Biochemist: The target is a 4Fe-4S ferredoxin-type domain-containing protein.

Target sequence: MAIIITDECINCGACEPECPNTAIYEGGVEWSYEEGTEVEGDFQLHNGKTANAGLMNEPVSDDFYFIVSDKCTECVGFHEEPQCAAVCPVDCCLPDPEHVETEATLLQKKAIMHPSEE

Starting antibody Fv: VH: QVQLQQSGPRLVRPSQTLSLTCAISGDSINSKGAIWSWIRQSPSRGLEWLGRTLYSVARYDDYAVSVKSRITVNPDTSRNQFTLQLNSVTPEDTALYYCARIVFYDGDKSQVFGYWGQGTLVTVSS VL: QSALTQPASVSGSPGQSITISCTGTSSDVRNLKYVSWYQQHPDKAPKVLLYEVSKRPSGVSSRFSGSKSGNTASLTISGLQAEDQADYHCSSYARGMTHVFGGGTKLTVL

Structure prediction before any mutation:
């Protein structure tokens, strides 16, 4: 599953630097696909949709840190477990039941975002 | 009830390291979600947040940009205390230093400085 | 220069209401949703009055109220009393969920 940050978040920021894909943002911050990845210009997401790497998107949350599910690989291909969950002092980085994804899909997401690491 | 007791020198010479200690009673430094901070106050700059440490399963520290290259906040679980180290001090670092603990009220994400130490006036002078 | 601007001083008479402003002056200051206010008497550590703009901790008088409009938060003290004479500080998050304080406001009760 992708990882989600729940409303138990205390806004400490410990999870943000642990994400290999820069998928974690503080509340109210706009985000883009190109941040922390190798994607440029128009590219295809793992689901076939076209996205623009440089386009700034609206924050997923205004109140606390959030995870962009399209940029989340659950650390598959990087670590044995999600690093955001490993460092969270209040255990608010949990599997997202609305984004259940196979290991194959998670590895495809990694390959799209980091082609040079294949 | 949480109480914070500060200790440390009151006079430090320029270029030396300022070191202060904050002893905690009524709580544990490694309590889940606890955030321990240092704040200083001077007539010219008012209150100034310096940094924090979060000690639980994984340690996380964060510092104000203005002091980031010179500051360390260190937890000490064996003594239930945390320290401030500020390297290479100048007279500009003369201030009243406070340690503080963040408090969260129900359902809120606001980090509020709810518990404060008594303050330590540190003078940086030859 | 602080990223939060407060007036240096305000004054009022007993029984009146006064308001202290706190204005974000930098793009680094978030939307002021998490503004807190602290009261500081001479030779004492600050004490929290309000959090999240307008919420009061248990034990804080309802004479203290808060609001925000645009990029300015306000602390209002109604029914001013002699013991309200103190310094008042606002605080908010800056970039990276770090903290900033306003320069402080000295309230004189005449």
């Amino acid at each position: 599953m992708a990882i989600i940050i729940t409303d138990e978040c205390i806004n400490c920021g410990a999870c943000e630097p642990e994400c290999p894909n820069t998928a974690i943002y503080e509340g109210g911050v706009e985000w883009s696909y190109e941040e922390g990845t190798e994607v440029e210009g128009d590219f295809q997401l793992h689901n076939g949709k076209t996205a623009n790497a440089g386009l700034m998107n609206e924050p997923v949350s205004d109140d606390f840190y959030f995870i962009v599910s399209d940029k989340c690989t659950e650390c598959v291909g990087f670590h044995e477990e999600p690093q955001c969950a490993a460092v969270c002092p209040v255990d608010c980085c949990l599997p997202d039941p609305e984004h259940v994804e196979t290991e194959a899909t998670l590895l495809q997401k990694k390959a799209i975002m980091h082609p040079s690491e294949e | 009830q949480v109480q914070l007791q500060q200790s440390g020198p009151r006079l430090v010479r320029p270029s030396q390291t300022l070191s202060l200690t904050c002893a905690i009673s009524g709580d544990s430094i490694n309590s889940k979600g606890a955030i321990w901070s240092w704040i200083r106050q001077s007539p010219s700059r008012g209150l100034e947040w310096l940094g924090r440490t979060l000690y639980s399963v994984a340690r996380y520290d964060d510092y104000a940009v203005s002091v980031k290259s010179r500051i360390t906040v260190n937890p000490d679980t064996s003594r239930n205390q945390f320290t401030l180290q500020l390297n290479s001090v100048t007279p500009e670092d003369t201030a009243l230093y406070y340690c503080a603990r963040i408090v969260f009220y129900d359902g809120d994400k606001s980090q509020v400085f709810g518990y404060w130490g008594q303050g330590t006036l540190v003078t940086v002078s030859s | 220069q602080s990223a939060l601007t407060q007036p240096a001083s305000v004054s009022g008479s007993p029984g009146q209401s006064i308001t202290i402003s706190c204005t974000g002056t930098s793009s680094d200051v978030r939307n002021l949703k998490y503004v807190s206010w602290y009261q500081q008497h001479p030779d004492k550590a600050p004490k929290v009055l309000l959090y999240e703009v307008s919420k009061r901790p248990s034990g804080v008088s309802s004479r203290f109220s808060g609001s925000k409009s645009g990029n300015t938060a306000s602390l209002t003290i109604s029914g001013l009393q002699a013991e309200d004479q103190a310094d008042y500080h606002c605080s908010s998050y800056a970039r990276g969920m770090t903290h900033v304080f306003g320069g402080g406001t000295k309230l004189t009760v005449l």

Structural biologist: All structures and binding changes here are computed predictions, not laboratory measurements.

Biochemist: I number each chain sequentially, with H: for heavy, L: for light and no prefix for the target. What does H:K109->R do in CDR-H3?

Structural biologist: This mutant is predicted to bind more weakly than the start. The change keeps the positive charge, but neither antibody is placed reliably on the target, so there are no contacts to explain the difference. The starting design remains the running best.

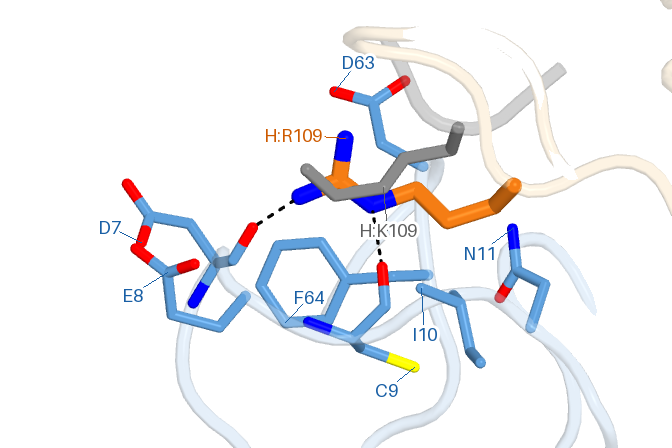
H:K109->R near target C9, I10 and F64, with the old side chain in gray, the new one in orange and target residues in blue. Here and below, any dashes link polar atoms that lie close in one sampled model; some don't hold up in repeat predictions, and the text doesn't count them.

Biochemist: What about H:A58->R, in CDR-H2?

Structural biologist: Predicted affinity increases, and this becomes the running best. Where the alanine version has no dependable placement, H:R58 forms a salt bridge with target E18 and a hydrogen bond to Q83. Arginine offers reach and charge that alanine lacks, which may help anchor the loop against this acidic site.

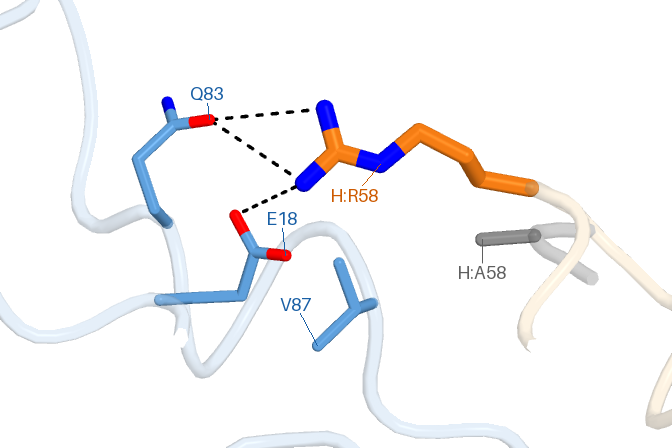
H:A58->R with target E18, Q83 and V87.

Biochemist: With that arginine in place, how does H:Y60->L fare in the same loop?

Structural biologist: It is disfavored by the calculation, so tyrosine stays. H:Y60 rests against target A14, whereas with leucine the arrangement of the complex becomes uncertain. A smaller, branched side chain may be a poor substitute for the flat ring and its hydroxyl, though I cannot say what leucine would touch.

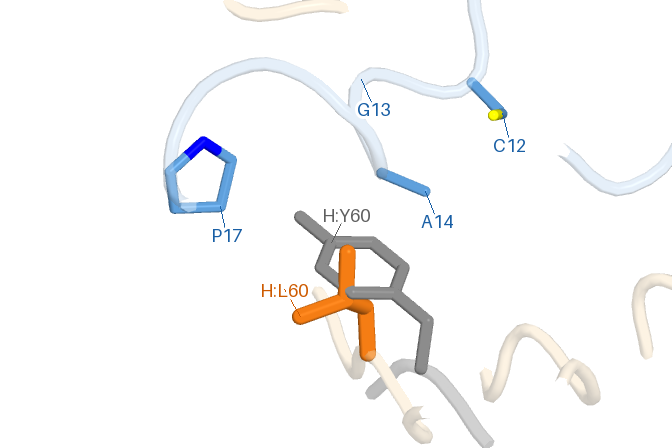
H:Y60->L with target G13, A14 and P17.

Biochemist: And H:Q111->F, in CDR-H3?

Structural biologist: That mutant is predicted to bind far more weakly than the running best and is set aside. H:Q111 hydrogen-bonds to the backbone of target I10 and N11, while the phenylalanine version finds no reliable binding position. An exposed loop backbone probably suits glutamine's amide much better than a bulky ring that cannot supply those bonds.

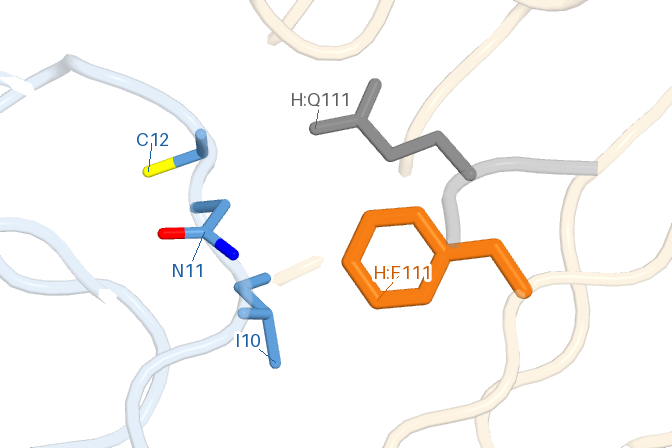
H:Q111->F beside target I10, N11 and C12.

Biochemist: Back at position H:109, what happens with H:K109->P?

Structural biologist: Proline is predicted to stabilize the complex, and it is carried forward. In the running best, the lysine lies against target C9 and hydrogen-bonds to the backbone of D7 and C9. Proline trades these for contact with F64. Elsewhere, H:Y60 meets V87 and L:Y34 gains a hydrogen bond to D63, while H:L54 loses contact with P89.

Proline may restrict CDR-H3 to a useful shape while offering a nonpolar surface. Together with the earlier arginine result, this suggests that the position does not need a positive charge.

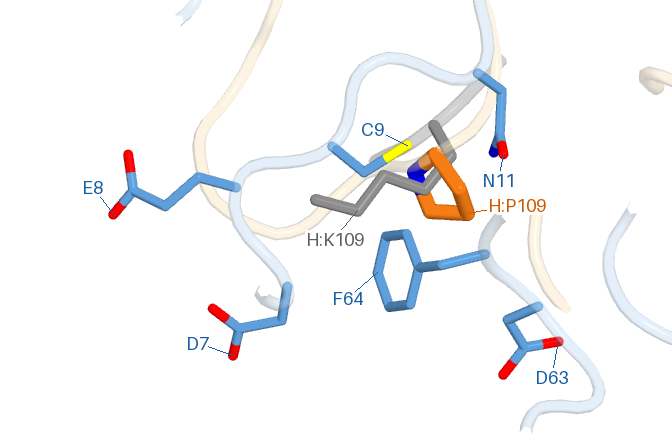
H:K109->P with target D7, C9 and F64.

Biochemist: On the light chain, what does L:M97->R do in CDR-L3?

Structural biologist: It is predicted to boost binding and joins the running best. Methionine sits against target N11 and Y65, whereas arginine makes a salt bridge with E16 and a hydrogen bond to Y65. Both side chains are long and flexible, but arginine's charged tip can engage these polar groups. That seems to outweigh the loss of the contact between H:Y60 and V87.

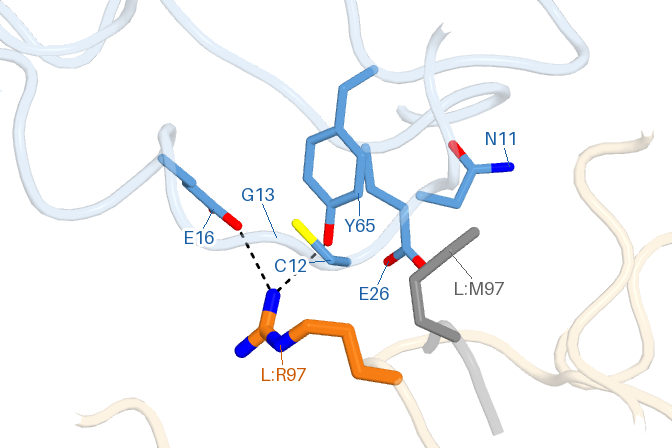
L:M97->R with target N11, E16 and Y65.

Biochemist: How does H:Q111->K compare with that design?

Structural biologist: Predicted affinity decreases, so glutamine is retained. Lysine touches target N11 but gives up the hydrogen bonds to the I10 and N11 backbone. L:R95 also loses its hydrogen bond to the backbone of G27. As with phenylalanine, the likely problem is replacing a well-placed amide, and a long side chain with a charged end apparently cannot reproduce that geometry.

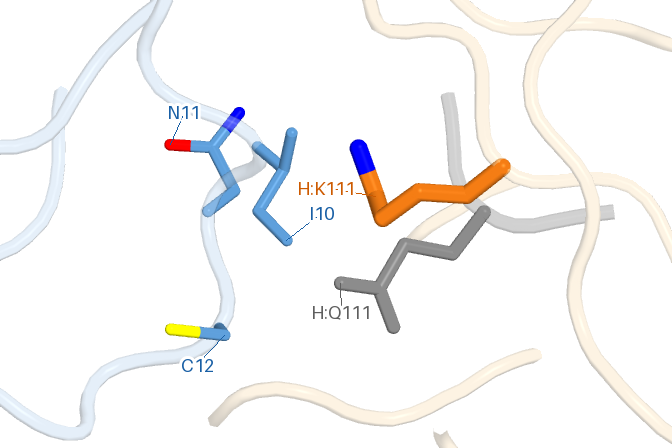
H:Q111->K beside target I10, N11 and C12.

Biochemist: What is the result for L:R97->I?

Structural biologist: This change is predicted to diminish binding, and arginine stays. Isoleucine rests against target Y65 but can form neither the hydrogen bond to it nor the salt bridge with E16. New packing of H:R58 against E18 and L:K33 against D63 does not appear to compensate. Methionine and isoleucine both rank below arginine, which suggests that this site rewards polar pairing over nonpolar contact alone.

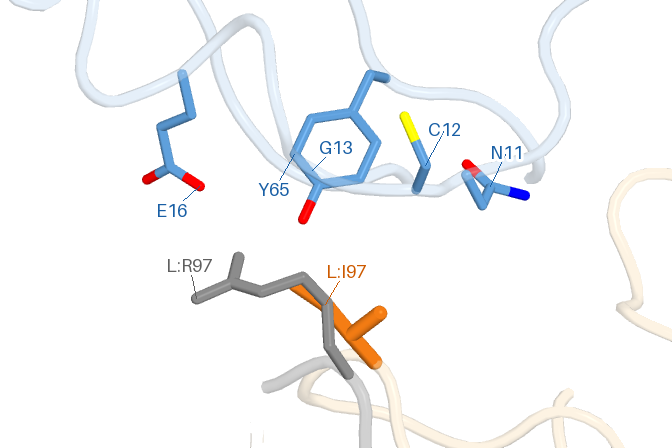
L:R97->I with target E16 and Y65.

Biochemist: Returning to CDR-H2, what about H:L54->Q?

Structural biologist: It is predicted to destabilize the complex, so the running best keeps leucine. Both residues lie against target C12, and glutamine adds a hydrogen bond to its backbone. H:R58 also gains packing against E18, but H:S56 loses its hydrogen bond to the backbone of V87. Perhaps the new bond does not repay the cost of taking an amide out of water and disturbing a neighbor.

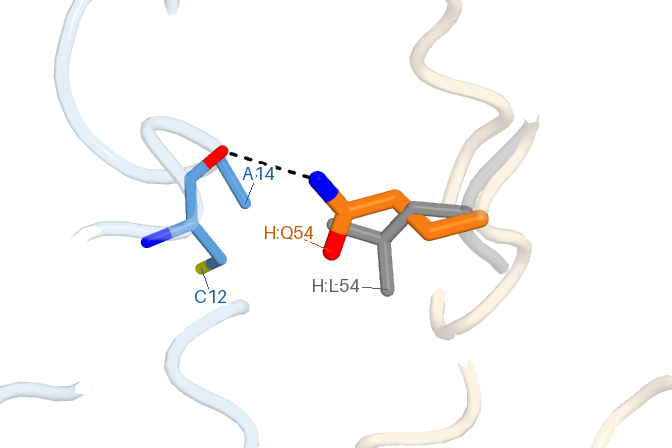
H:L54->Q with target C12 and A14.

Biochemist: In CDR-L1, what does L:K33->N do?

Structural biologist: Predicted affinity is about the same, and the running best stays as it is. Lysine forms a salt bridge with target D63, while asparagine has no persistent contact with the target. The hydrogen bond from L:R95 to the G27 backbone disappears too. Neither interaction seems essential in this setting, possibly because water competes well for these groups.

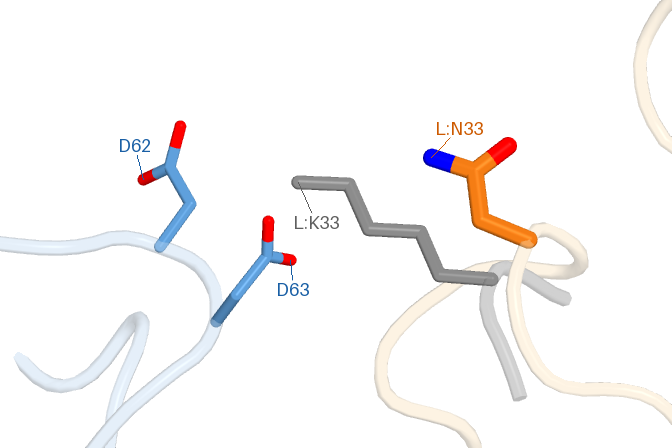
L:K33->N near target D62 and D63.

Biochemist: And L:K33->R at the same position?

Structural biologist: Predicted binding is again essentially unchanged, so lysine remains. Arginine preserves the salt bridge with target D63 and also packs against that residue, while L:R95 again loses its bond to G27. With lysine, asparagine and arginine performing alike, this position looks tolerant.

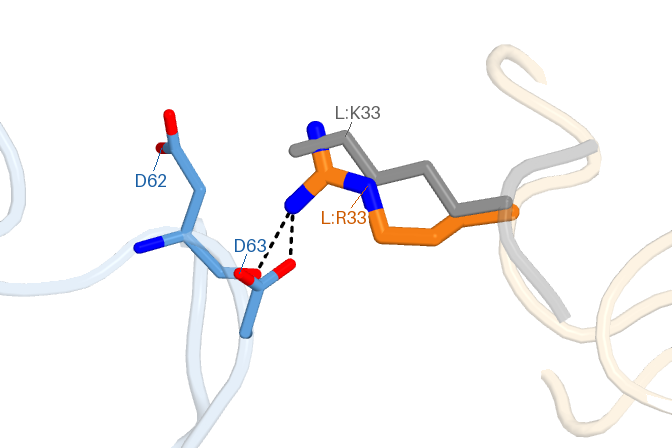
L:K33->R near target D62 and D63.

Biochemist: What happens with H:R59->W, in CDR-H2?

Structural biologist: The mutant is predicted to bind more tightly and becomes the running best. Neither arginine nor tryptophan touches the target consistently. Elsewhere, H:P109 gains packing against I10 and L:K33 against D63, while the hydrogen bonds from H:Q111 to the N11 backbone and from L:Y34 to D63 are lost. These mixed shifts do not clearly explain the result. An indirect effect on the loop carrying H:R58 and H:Y60 is possible.

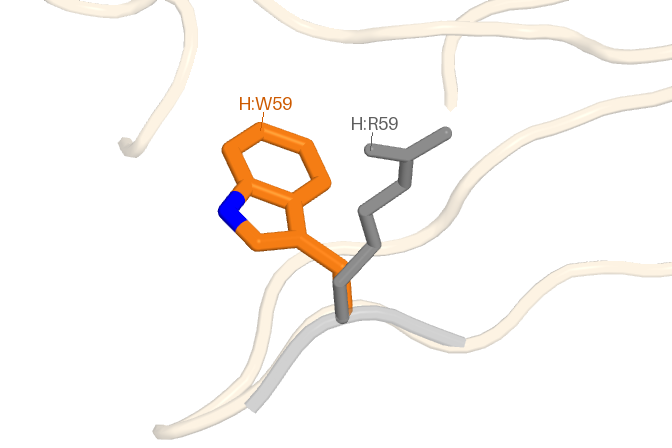
H:R59->W, with no target residue close enough to be drawn.

Biochemist: Next door to that tryptophan, how does H:Y60->M fare?

Structural biologist: Predicted affinity decreases sharply, and tyrosine is kept. In the running best, H:Y60 lies against target A14 and P17 and hydrogen-bonds to E18. Methionine still meets A14 and P17, and G13 as well, but the hydrogen bond is gone. Since leucine is also disfavored, I infer that hydrophobic contact alone is insufficient. The rigid ring, its hydroxyl or both may matter, and these mutants do not separate them.

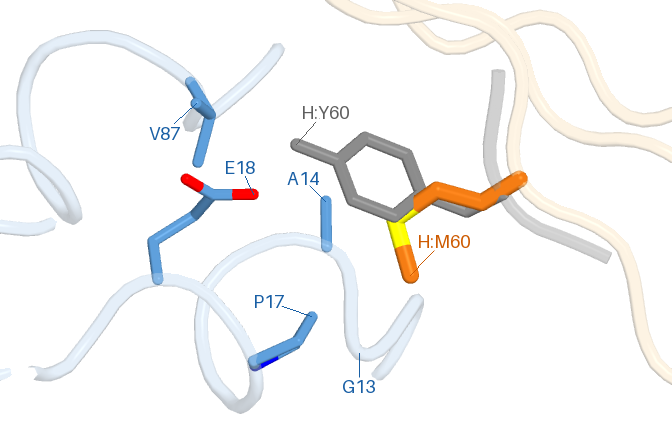
H:Y60->M with target G13, A14, P17 and E18.

Biochemist: What about H:R52->E, also in CDR-H2?

Structural biologist: It is strongly disfavored by the calculation, so arginine stays. H:R52 hydrogen-bonds to the backbone of target C12, whereas glutamate makes no lasting contact, and H:P109 loses its packing against I10. Glutamate is shorter and cannot donate a hydrogen bond to a backbone carbonyl. Its negative charge may also be unwelcome near such an acidic target.

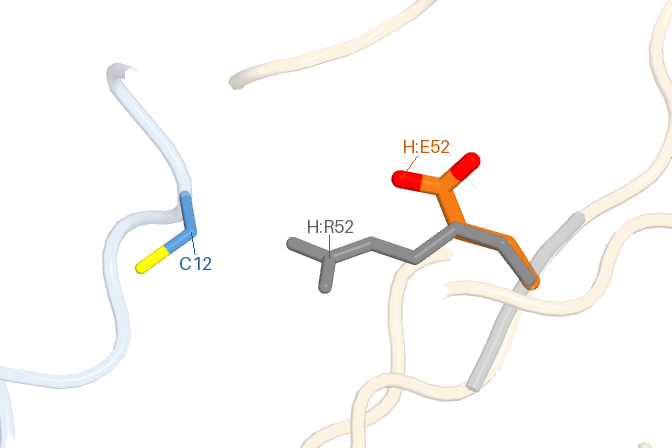
H:R52->E with target C12.

Biochemist: Which design ranks highest overall?

Structural biologist: The one carrying H:A58->R/H:R59->W/H:K109->P/L:M97->R. It is predicted to bind far more tightly than the start, and its interface is modelled with confidence.

Its sequences are: VH: QVQLQQSGPRLVRPSQTLSLTCAISGDSINSKGAIWSWIRQSPSRGLEWLGRTLYSVRWYDDYAVSVKSRITVNPDTSRNQFTLQLNSVTPEDTALYYCARIVFYDGDPSQVFGYWGQGTLVTVSS VL: QSALTQPASVSGSPGQSITISCTGTSSDVRNLKYVSWYQQHPDKAPKVLLYEVSKRPSGVSSRFSGSKSGNTASLTISGLQAEDQADYHCSSYARGRTHVFGGGTKLTVL

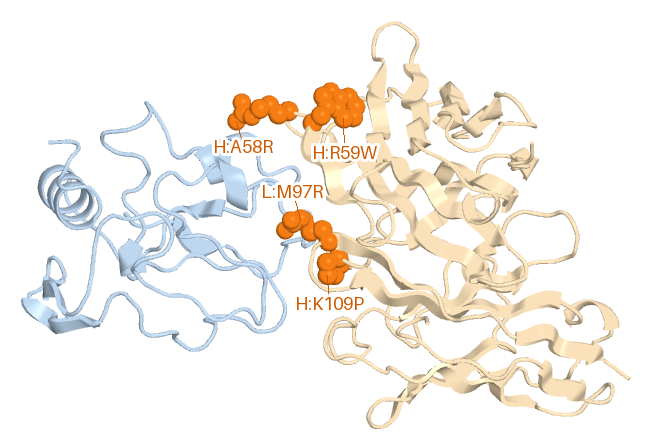
The whole final complex, with the target in pale blue, the binder in pale orange and the side chains that differ from the start as orange spheres.

Biochemist: So what does this target want from a binder?

Structural biologist: The predictions favor arginines that reach its helical glutamates, with H:R58 paired to E18 and L:R97 to E16. They also favor hydrogen bonds to the target's loop backbone, from arginine at H:52 to C12 and from glutamine at H:111 to I10. Tyrosine suits H:60, where it covers A14 and P17 while bonding to E18. Nonpolar side chains are preferred at H:54, with leucine against C12, and at H:109, with proline against I10. Tryptophan is favored at H:59, although it has no steady target partner.

Around these, the modelled interface includes H:F104 against I10, H:S56 and H:V57 at V87, L:Y93 at N11, and salt bridges from H:K32 to D91 and L:R30 to E26. No mutant tests those positions directly.

The predictions argue against reversing the charge at H:52, replacing the amide at H:111 with phenylalanine or lysine, putting glutamine at H:54, or relying on aliphatic packing alone at H:60 or L:97. Positive charge is favored only at particular sites, and even the salt bridge at L:33 can go with little predicted effect on binding.